The target is ribosome-recycling factor.

Target sequence: MVDKLIKNGKVHLEEHVNKYRESLNTIRAGRANPALVENIGFNYYGTETPIKNAATITVPEARLLVIQPWDASQLKEIEKAILASNIGITPSNDGKVLRLPFPELNESTRKNLVKDVKNKGEQSKIGIRNYRREMIDTVKKAEKDKEISEDERKALEDDVQKLIDEYIKKLDEVTKAKEKELLTI

Starting binder: LEEEFMELVRMIRHLAKIARDIRAAKRAGAPESEIRFLERLFRNVARAFGRKLREFIRMAREHRRRHGQ

In silico complex, binder last:
């Protein structure tokens, strides 16, 4: 248990940061980005299929995303999947491609999105700090149960803190990158 | 009829791309689940192509019969 503490902690923290990164992808930055739609699933010949596996996605202009299915008969199914998603964009369907216009964000909306990103970042940090407490409690219990020495406990607590600091920094980098994306016109 | 033919052409191109994606995923050591998904996608698209091809041939035969060519 304690002998795998840092290894298991690294896996857990990496998954936590990845989940946070994914939650930020739901926050639209006002620029067209294939990542917003490419993993939306639709029923393609009986298989739940991400759009990226059944269509070409291009960004010919900063605020326009174009989806060209390999099979034009699937346009309506892809359109339905996009409308059922939470991206808030209504596609234009011309029988050959779907066009997704990304309206420019006004200043008030941009400020609110930056605030939302900051709030999500702070909530994610709370989760990391709670996990740090769990890890430290595990190390202290192992010393109390005489599974490790006082010197081993101190070393593990230091290793835990170093690991937590690394992942707080990674989380801050993810937050800063999203804030910059939202502030870039 | 022309549009139906072009749809078949696009499906062949899509099958070719899926085949390339399978080879690339195997070369890159992608998870077995990703490879199995792509192989299933290939089979389902190939089955759909076969159905559309048979329908296209039927439509082309009926069109020729009606127009005496």
């Amino acid at each position: 248990m304690v002998d795998k503490l840092i290894k298991n902690g690294k896996v857990h923290l990496e998954e936590h940061v990845n989940k946070y990164r994914e939650s930020l992808n739901t926050i639209r930055a006002g620029r067209a980005n294939p990542a917003l739609v490419e993993n939306i699933g639709f029923n393609y010949y009986g298989t739940e299929t991400p759009i990226k596996n059944a269509a070409t996605i291009t960004v010919p202009e900063a605020r326009l995303l174009v989806i060209q299915p390999w099979d034009a008969s699937q346009l309506k199914e892809i359109e339905k999947a996009i409308l059922a998603s939470n991206i808030g964009i209504t596609p234009s369907n011309d029988g050959k491609v779907l066009r997704l216009p990304f309206p420019e964000l006004n200043e008030s909306t941009r400020k609110n999105l930056v605030k939302d990103v900051k709030n999500k970042g702070e909530q994610s940090k709370i989760g990391i700090r709670n996990y740090r407490r769990e890890m430290i409690d595990t190390v202290k219990k192992a010393e109390k149960d005489k599974e490790i020495s006082e010197d081993e406990r101190k070393a593990l607590e230091d290793d835990v803190q170093k690991l937590i600091d690394e992942y707080i920094k990674k989380l801050d980098e993810v937050t800063k990158a999203k804030e910059k994306e939202l502030l870039t016109i | 009829l022309e549009e139906e033919f072009m749809e078949l052409v696009r499906m062949i191109r899509h099958l070719a791309k899926i085949a390339r994606d399978i080879r690339a995923a195997k070369r890159a050591g992608a998870p077995e689940s990703e490879i199995r998904f792509l192989e299933r996608l290939f089979r389902n698209v190939a089955r759909a192509f076969g159905r559309k091809l048979r329908e296209f041939i039927r439509m082309a035969r009926e069109h020729r019969r009606r127009h005496g060519q």

All structures and binding effects here are inferred by computation, and none has been measured.

Round 1 tries H14Y, and predicted binding is reduced. His14, on the binder's first helix, lies against target Tyr44, Ala54 and Trp70, with hydrogen bonds to Tyr44 and the backbone of target Asn53. The tyrosine variant cannot be placed reliably. Tyrosine has no ring NH, so a plausible cause is loss of the bond to that backbone.

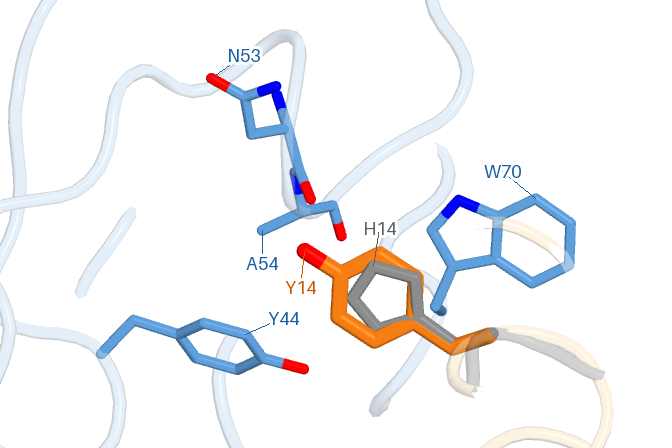
H14Y overlaid on the earlier pose, with the old side chain gray, the new one orange, and target Tyr44, Asn53, Ala54 and Trp70 blue. Only one of the repeated predictions is pictured each time, with dashes for its possible hydrogen bonds; the text counts only contacts that most of the models share.

Round 2, F37N, reduces predicted binding. Phe37, on the binder's second helix, covers target Thr47, Thr49 and Asn53. These residues are polar, but their methyl and methylene groups give a ring something to rest on. Small, polar asparagine probably cannot cover that surface, and no dependable pose emerges.

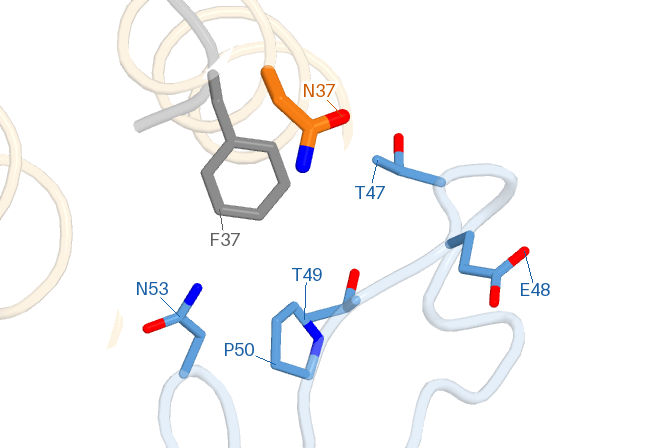
F37N beside target Thr47, Glu48, Thr49, Pro50 and Asn53.

With N44Q in round 3, predicted binding is reduced. Binder Asn44, on the second helix, hydrogen-bonds to target Thr47. Glutamine carries the same amide one carbon farther out, which may be too long for this spot, although the variant's placement is too uncertain to show it.

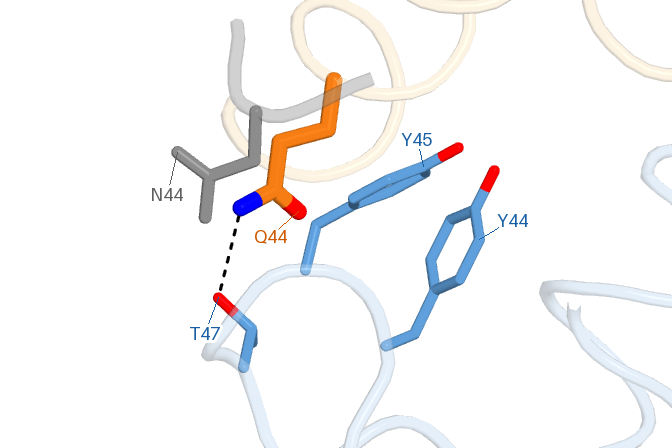
Binder edit N44Q near target Tyr44, Tyr45 and Thr47.

Round 4 makes L41I, which reduces predicted binding. Leu41 on the binder's second helix leans on target Tyr44, while the isoleucine version has no well-defined binding mode. Both side chains are hydrophobic and equal in size, so shape is the likely issue: isoleucine branches closer to the backbone.

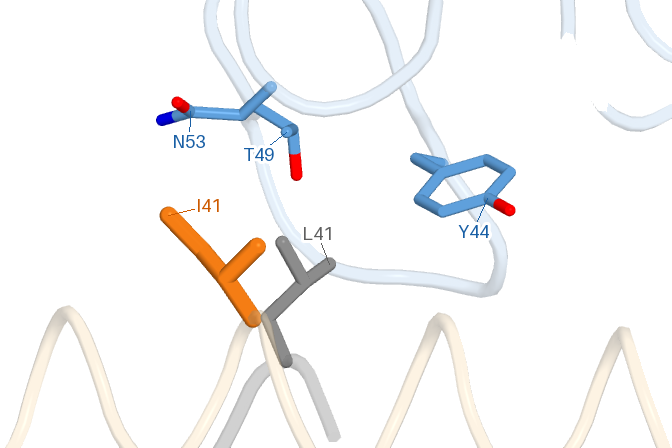
L41I with target Tyr44, Thr49 and Asn53.

In round 5, R10L/F37Q leaves predicted binding reduced. Arg10 on the binder's first helix only grazes target Trp70 and Ala72, whereas Phe37 rests on target Thr47, Thr49 and Asn53. The new complex is poorly defined. Trading the ring for an amide echoes round 2, but the two edits cannot be weighed separately.

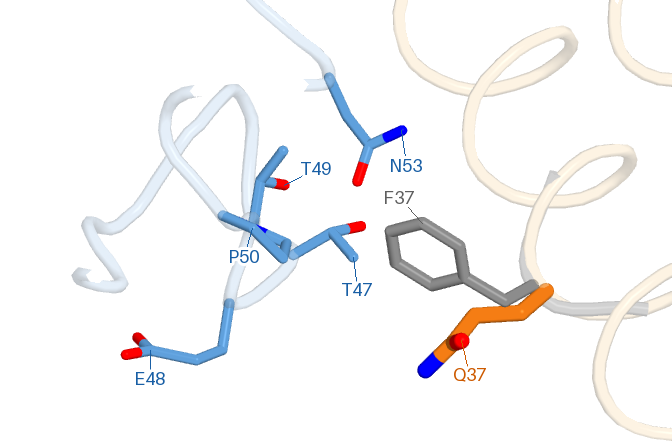
F37Q superimposed on the earlier pose, by target Thr47, Thr49 and Asn53.

Round 6 is K17M, and predicted binding is reduced. Lys17 on the binder's first helix lies against target Trp70. Lysine can offer an indole both a hydrocarbon stem and a positive charge that is attracted to the ring face. Methionine lacks the charge, which may be why it yields no convincing pose.

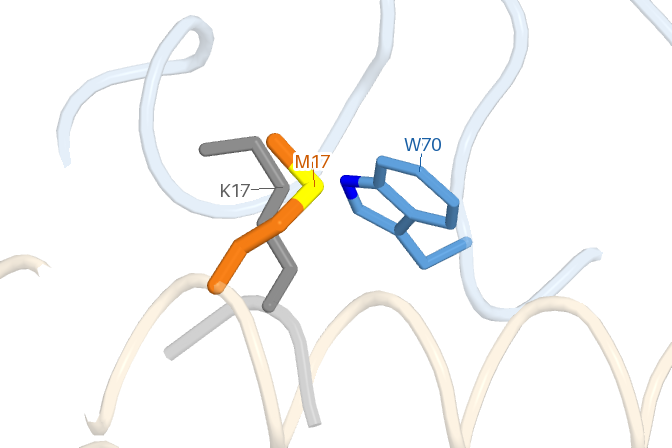
K17M next to target Trp70.

For K17F/K52Y in round 7, predicted binding is reduced. In the incumbent, Lys17 meets target Trp70, and Lys52 on the second helix brushes target Tyr45, Asp71 and Ser73. Replacing flexible cations with bulky rings may suit this region poorly, given the acidic Asp71. With no trustworthy pose, neither edit can be singled out.

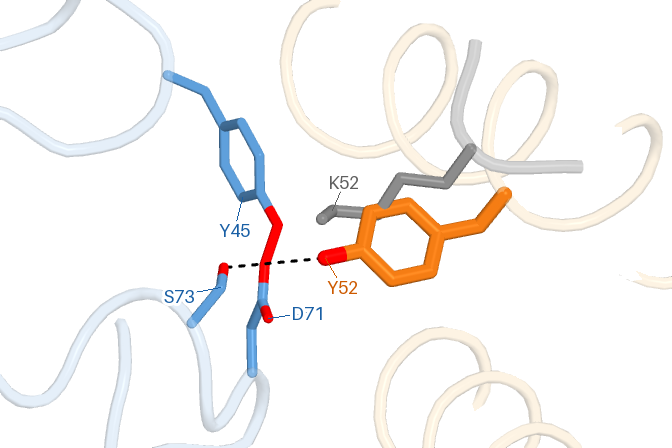
K52Y near target Tyr45, Asp71 and Ser73.

Round 8 brings F37M/A48T and reduced predicted binding. The binder gives up its ring over target Thr47, Thr49 and Asn53, and its second-helix Ala48, which touches target Tyr45, becomes larger and less helix-friendly. Either change could hurt, and the variant's contacts cannot be read with confidence.

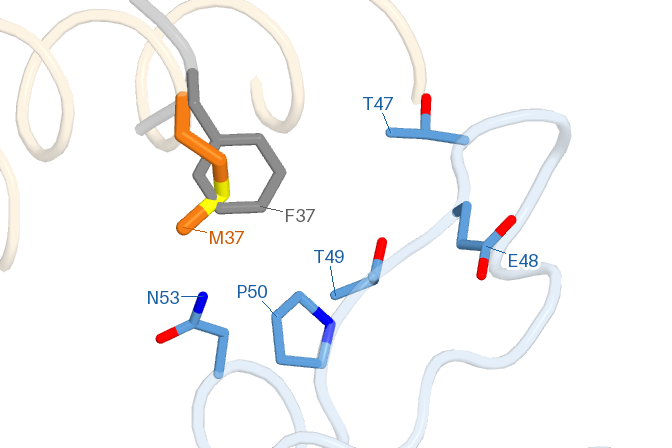
F37M alongside target Thr47, Thr49, Pro50 and Asn53.

F37I, in round 9, reduces predicted binding. Isoleucine keeps the position hydrophobic, yet the fit over target Thr47, Thr49 and Asn53 gives way to an uncertain arrangement. Taken with the other replacements, this suggests that the patch favors a broad, flat ring over hydrophobicity alone.

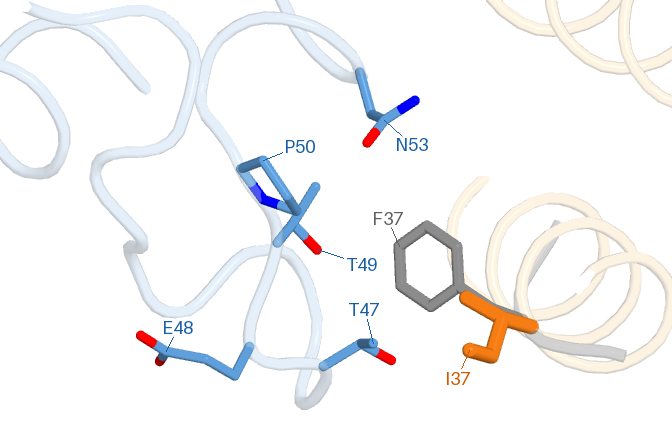
F37I laid onto the earlier pose, with target Thr47, Thr49 and Asn53.

Round 10 tries E7D/H14W, and predicted binding is greatly improved. Glu7 on the binder's first helix hydrogen-bonds to target Ser73 but sits near the like charge of target Asp71. The shorter Asp7 only skims target Ala72, giving up the bond and perhaps easing repulsion. Binder Trp14 retains the packing against target Tyr44, Ala54 and Trp70 and the bond to the Asn53 backbone. It loses the hydrogen bond to Tyr44 but now reaches Asp71.

Tryptophan has a ring NH, as histidine does and tyrosine does not, and it adds surface, which could explain the contrast with round 1. Elsewhere, binder Met11 gains contact with target Asp71, binder Asn44 with target Tyr44, and binder Lys52 forms a hydrogen bond to target Ser73. The credit cannot be divided between the edits, and both carry forward in the new incumbent.

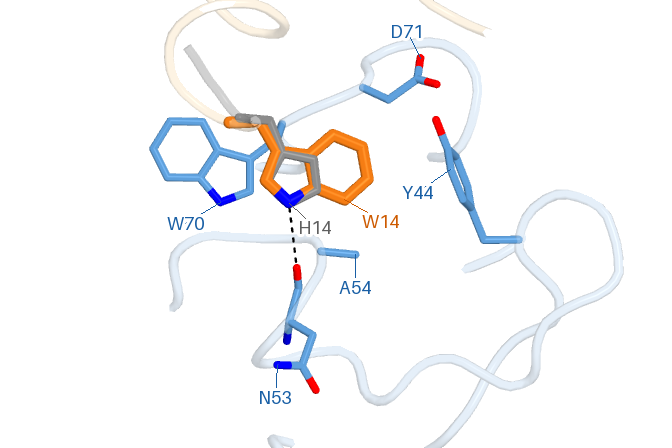
H14W among target Tyr44, Asn53, Ala54, Trp70 and Asp71.

With K52H in round 11, predicted binding is sharply reduced. The incumbent's Lys52 makes a salt bridge with target Asp71 as well as its bond to Ser73. Histidine is shorter and mostly neutral, so it probably cannot sustain that pairing, and the variant has no reliable placement.

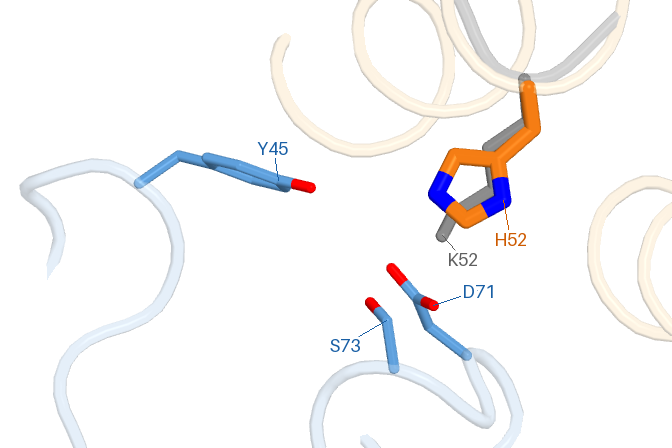
K52H overlaid on the earlier pose, near target Tyr45, Asp71 and Ser73.

Round 12, D7N, greatly reduces predicted binding. Binder Asp7 has only a glancing contact with target Ala72, yet its neutral counterpart leaves the pose unresolved. The contacts do not explain this, and it cautions against reading round 10 as simple relief of charge repulsion.

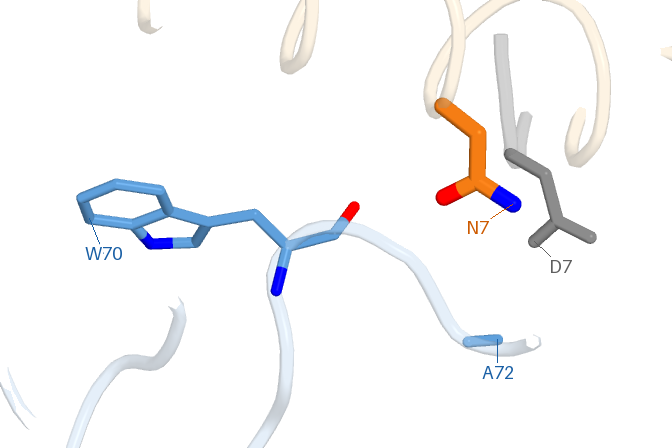
D7N beside target Trp70 and Ala72.

Round 13 applies K17M to the present incumbent, and predicted binding is strongly reduced. Binder Lys17 still rests on target Trp70, and methionine again gives no credible complex. The preference for lysine seems to hold with either histidine or tryptophan at binder position 14.

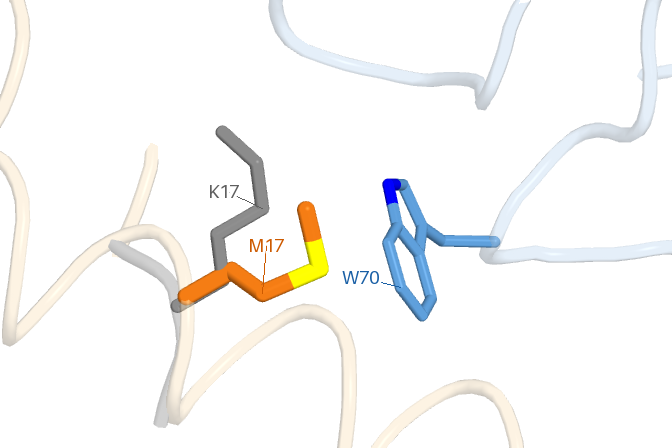
K17M superimposed on the earlier pose, against target Trp70.

In round 14, A28E/K52H leaves predicted binding much reduced. Ala28 on the binder's first helix has no consistent target contact, while Lys52 engages target Asp71 and Ser73. The variant's position is uncertain. K52H alone is enough for a large loss, as round 11 shows, so little can be learned about A28E.

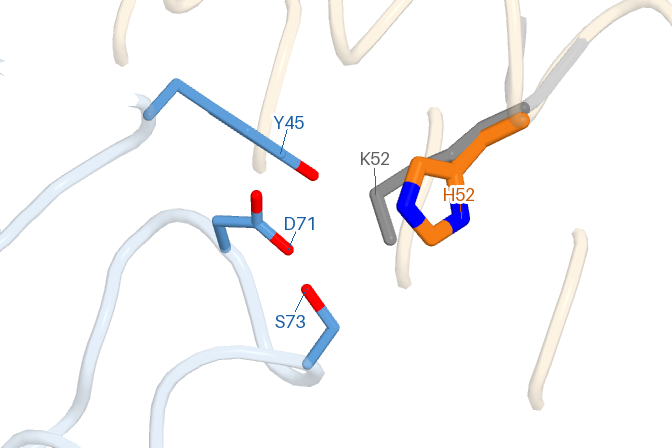
K52H laid onto the earlier pose, with target Tyr45, Asp71 and Ser73.

Round 15 makes E3D/K52R, which reduces predicted binding. At position 3 on the binder's first helix, either acid only brushes target Lys96. Binder Arg52 keeps the salt bridge to target Asp71 but lacks lysine's hydrogen bond to Ser73. Retaining the charge may be why the loss is milder than with histidine, though E3D could also contribute to the result.

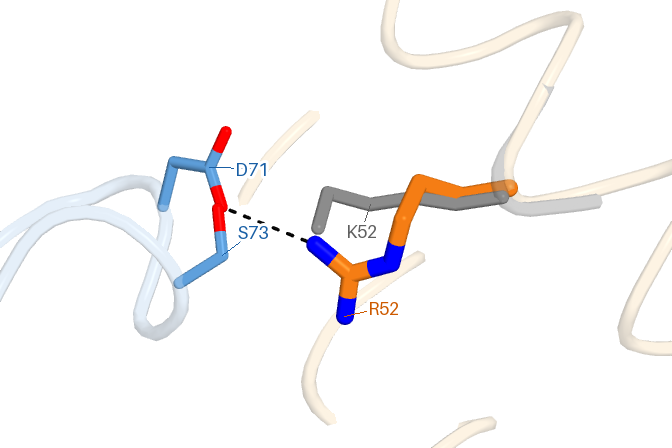
K52R with target Asp71 and Ser73.

Round 16 is N44A, and predicted binding is improved. Binder Asn44 touches target Tyr44 and hydrogen-bonds to target Thr47, while alanine keeps only the Tyr44 contact, so that bond appears dispensable. Alanine favors helices and has no polar group to strip of water. A preference for a compact residue would also fit the loss with glutamine in round 3. The edit joins the incumbent.

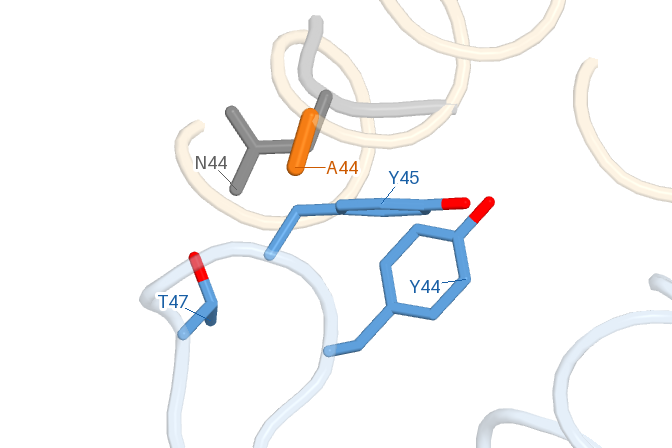
Binder edit N44A near target Tyr44, Tyr45 and Thr47.

For K17M/R66H in round 17, predicted binding is sharply reduced. The binder adopts a different pose, with Met17 against target Tyr44, whereas Lys17 meets target Trp70. Position 66, on the binder's second helix, makes no lasting contact with either side chain. The earlier K17M rounds make that edit the likelier cause, although R66H is never tested alone.

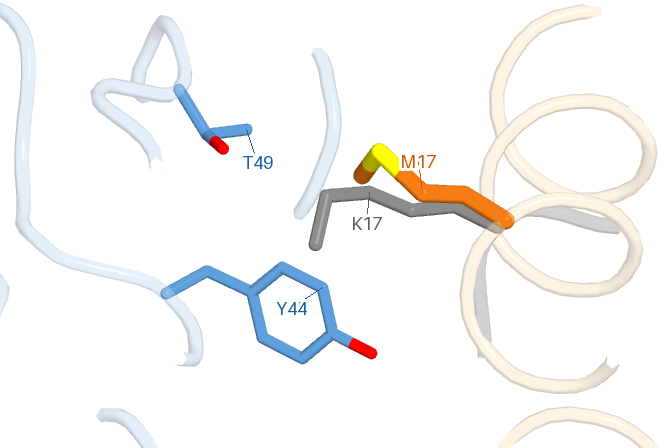
K17M with the old binder laid onto the new pose, near target Tyr44 and Thr49.

The best design overall is the round 16 incumbent, E7D/H14W/N44A, with a confidently modelled interface and predicted binding greatly improved over the start.

Final binder: LEEEFMDLVRMIRWLAKIARDIRAAKRAGAPESEIRFLERLFRAVARAFGRKLREFIRMAREHRRRHGQ

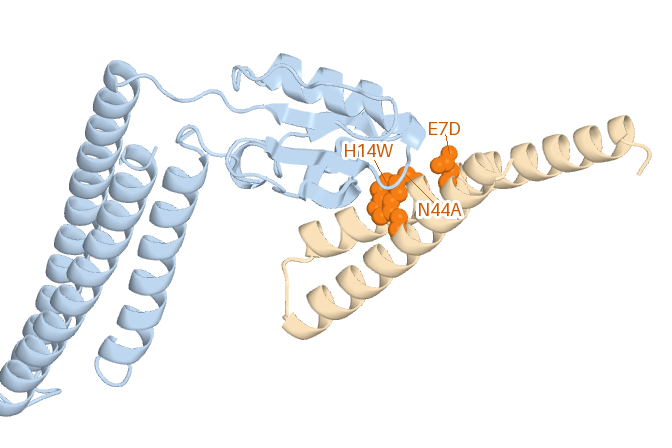
The whole final complex, with the target pale blue, the binder pale orange and the side chains changed by E7D/H14W/N44A as orange spheres.

The predictions favor a binder that covers target Tyr44 and Trp70 and offers a positive charge to target Asp71. On the binder's first helix, that means tryptophan at 14, spanning both aromatics and bonding to the target's Asn53 backbone, together with aspartate at 7, whose role is unexplained. Lysine is preferred at 17, against target Trp70. In the final model, binder Arg10 also meets target Trp70, binder Met11 touches target Asp71, and binder Glu3 pairs with target Lys96, though none of these is tested alone.

On the binder's second helix, the predictions favor phenylalanine at 37 over target Thr47, Thr49, Pro50 and Asn53, leucine at 41, now against target Thr49, and lysine at 52 for the salt bridge to target Asp71. Compact nonpolar residues fill in between, with binder Ala44 and Val45 on target Tyr44 and binder Ala48 on target Tyr45.

The binder changes they disfavor are tyrosine at 14, asparagine at 7, removing the charge at 17 or 52, and giving up the ring at 37. Even the conservative L41I and N44Q reduce predicted binding, which suggests that side-chain shape and reach matter here alongside chemical class.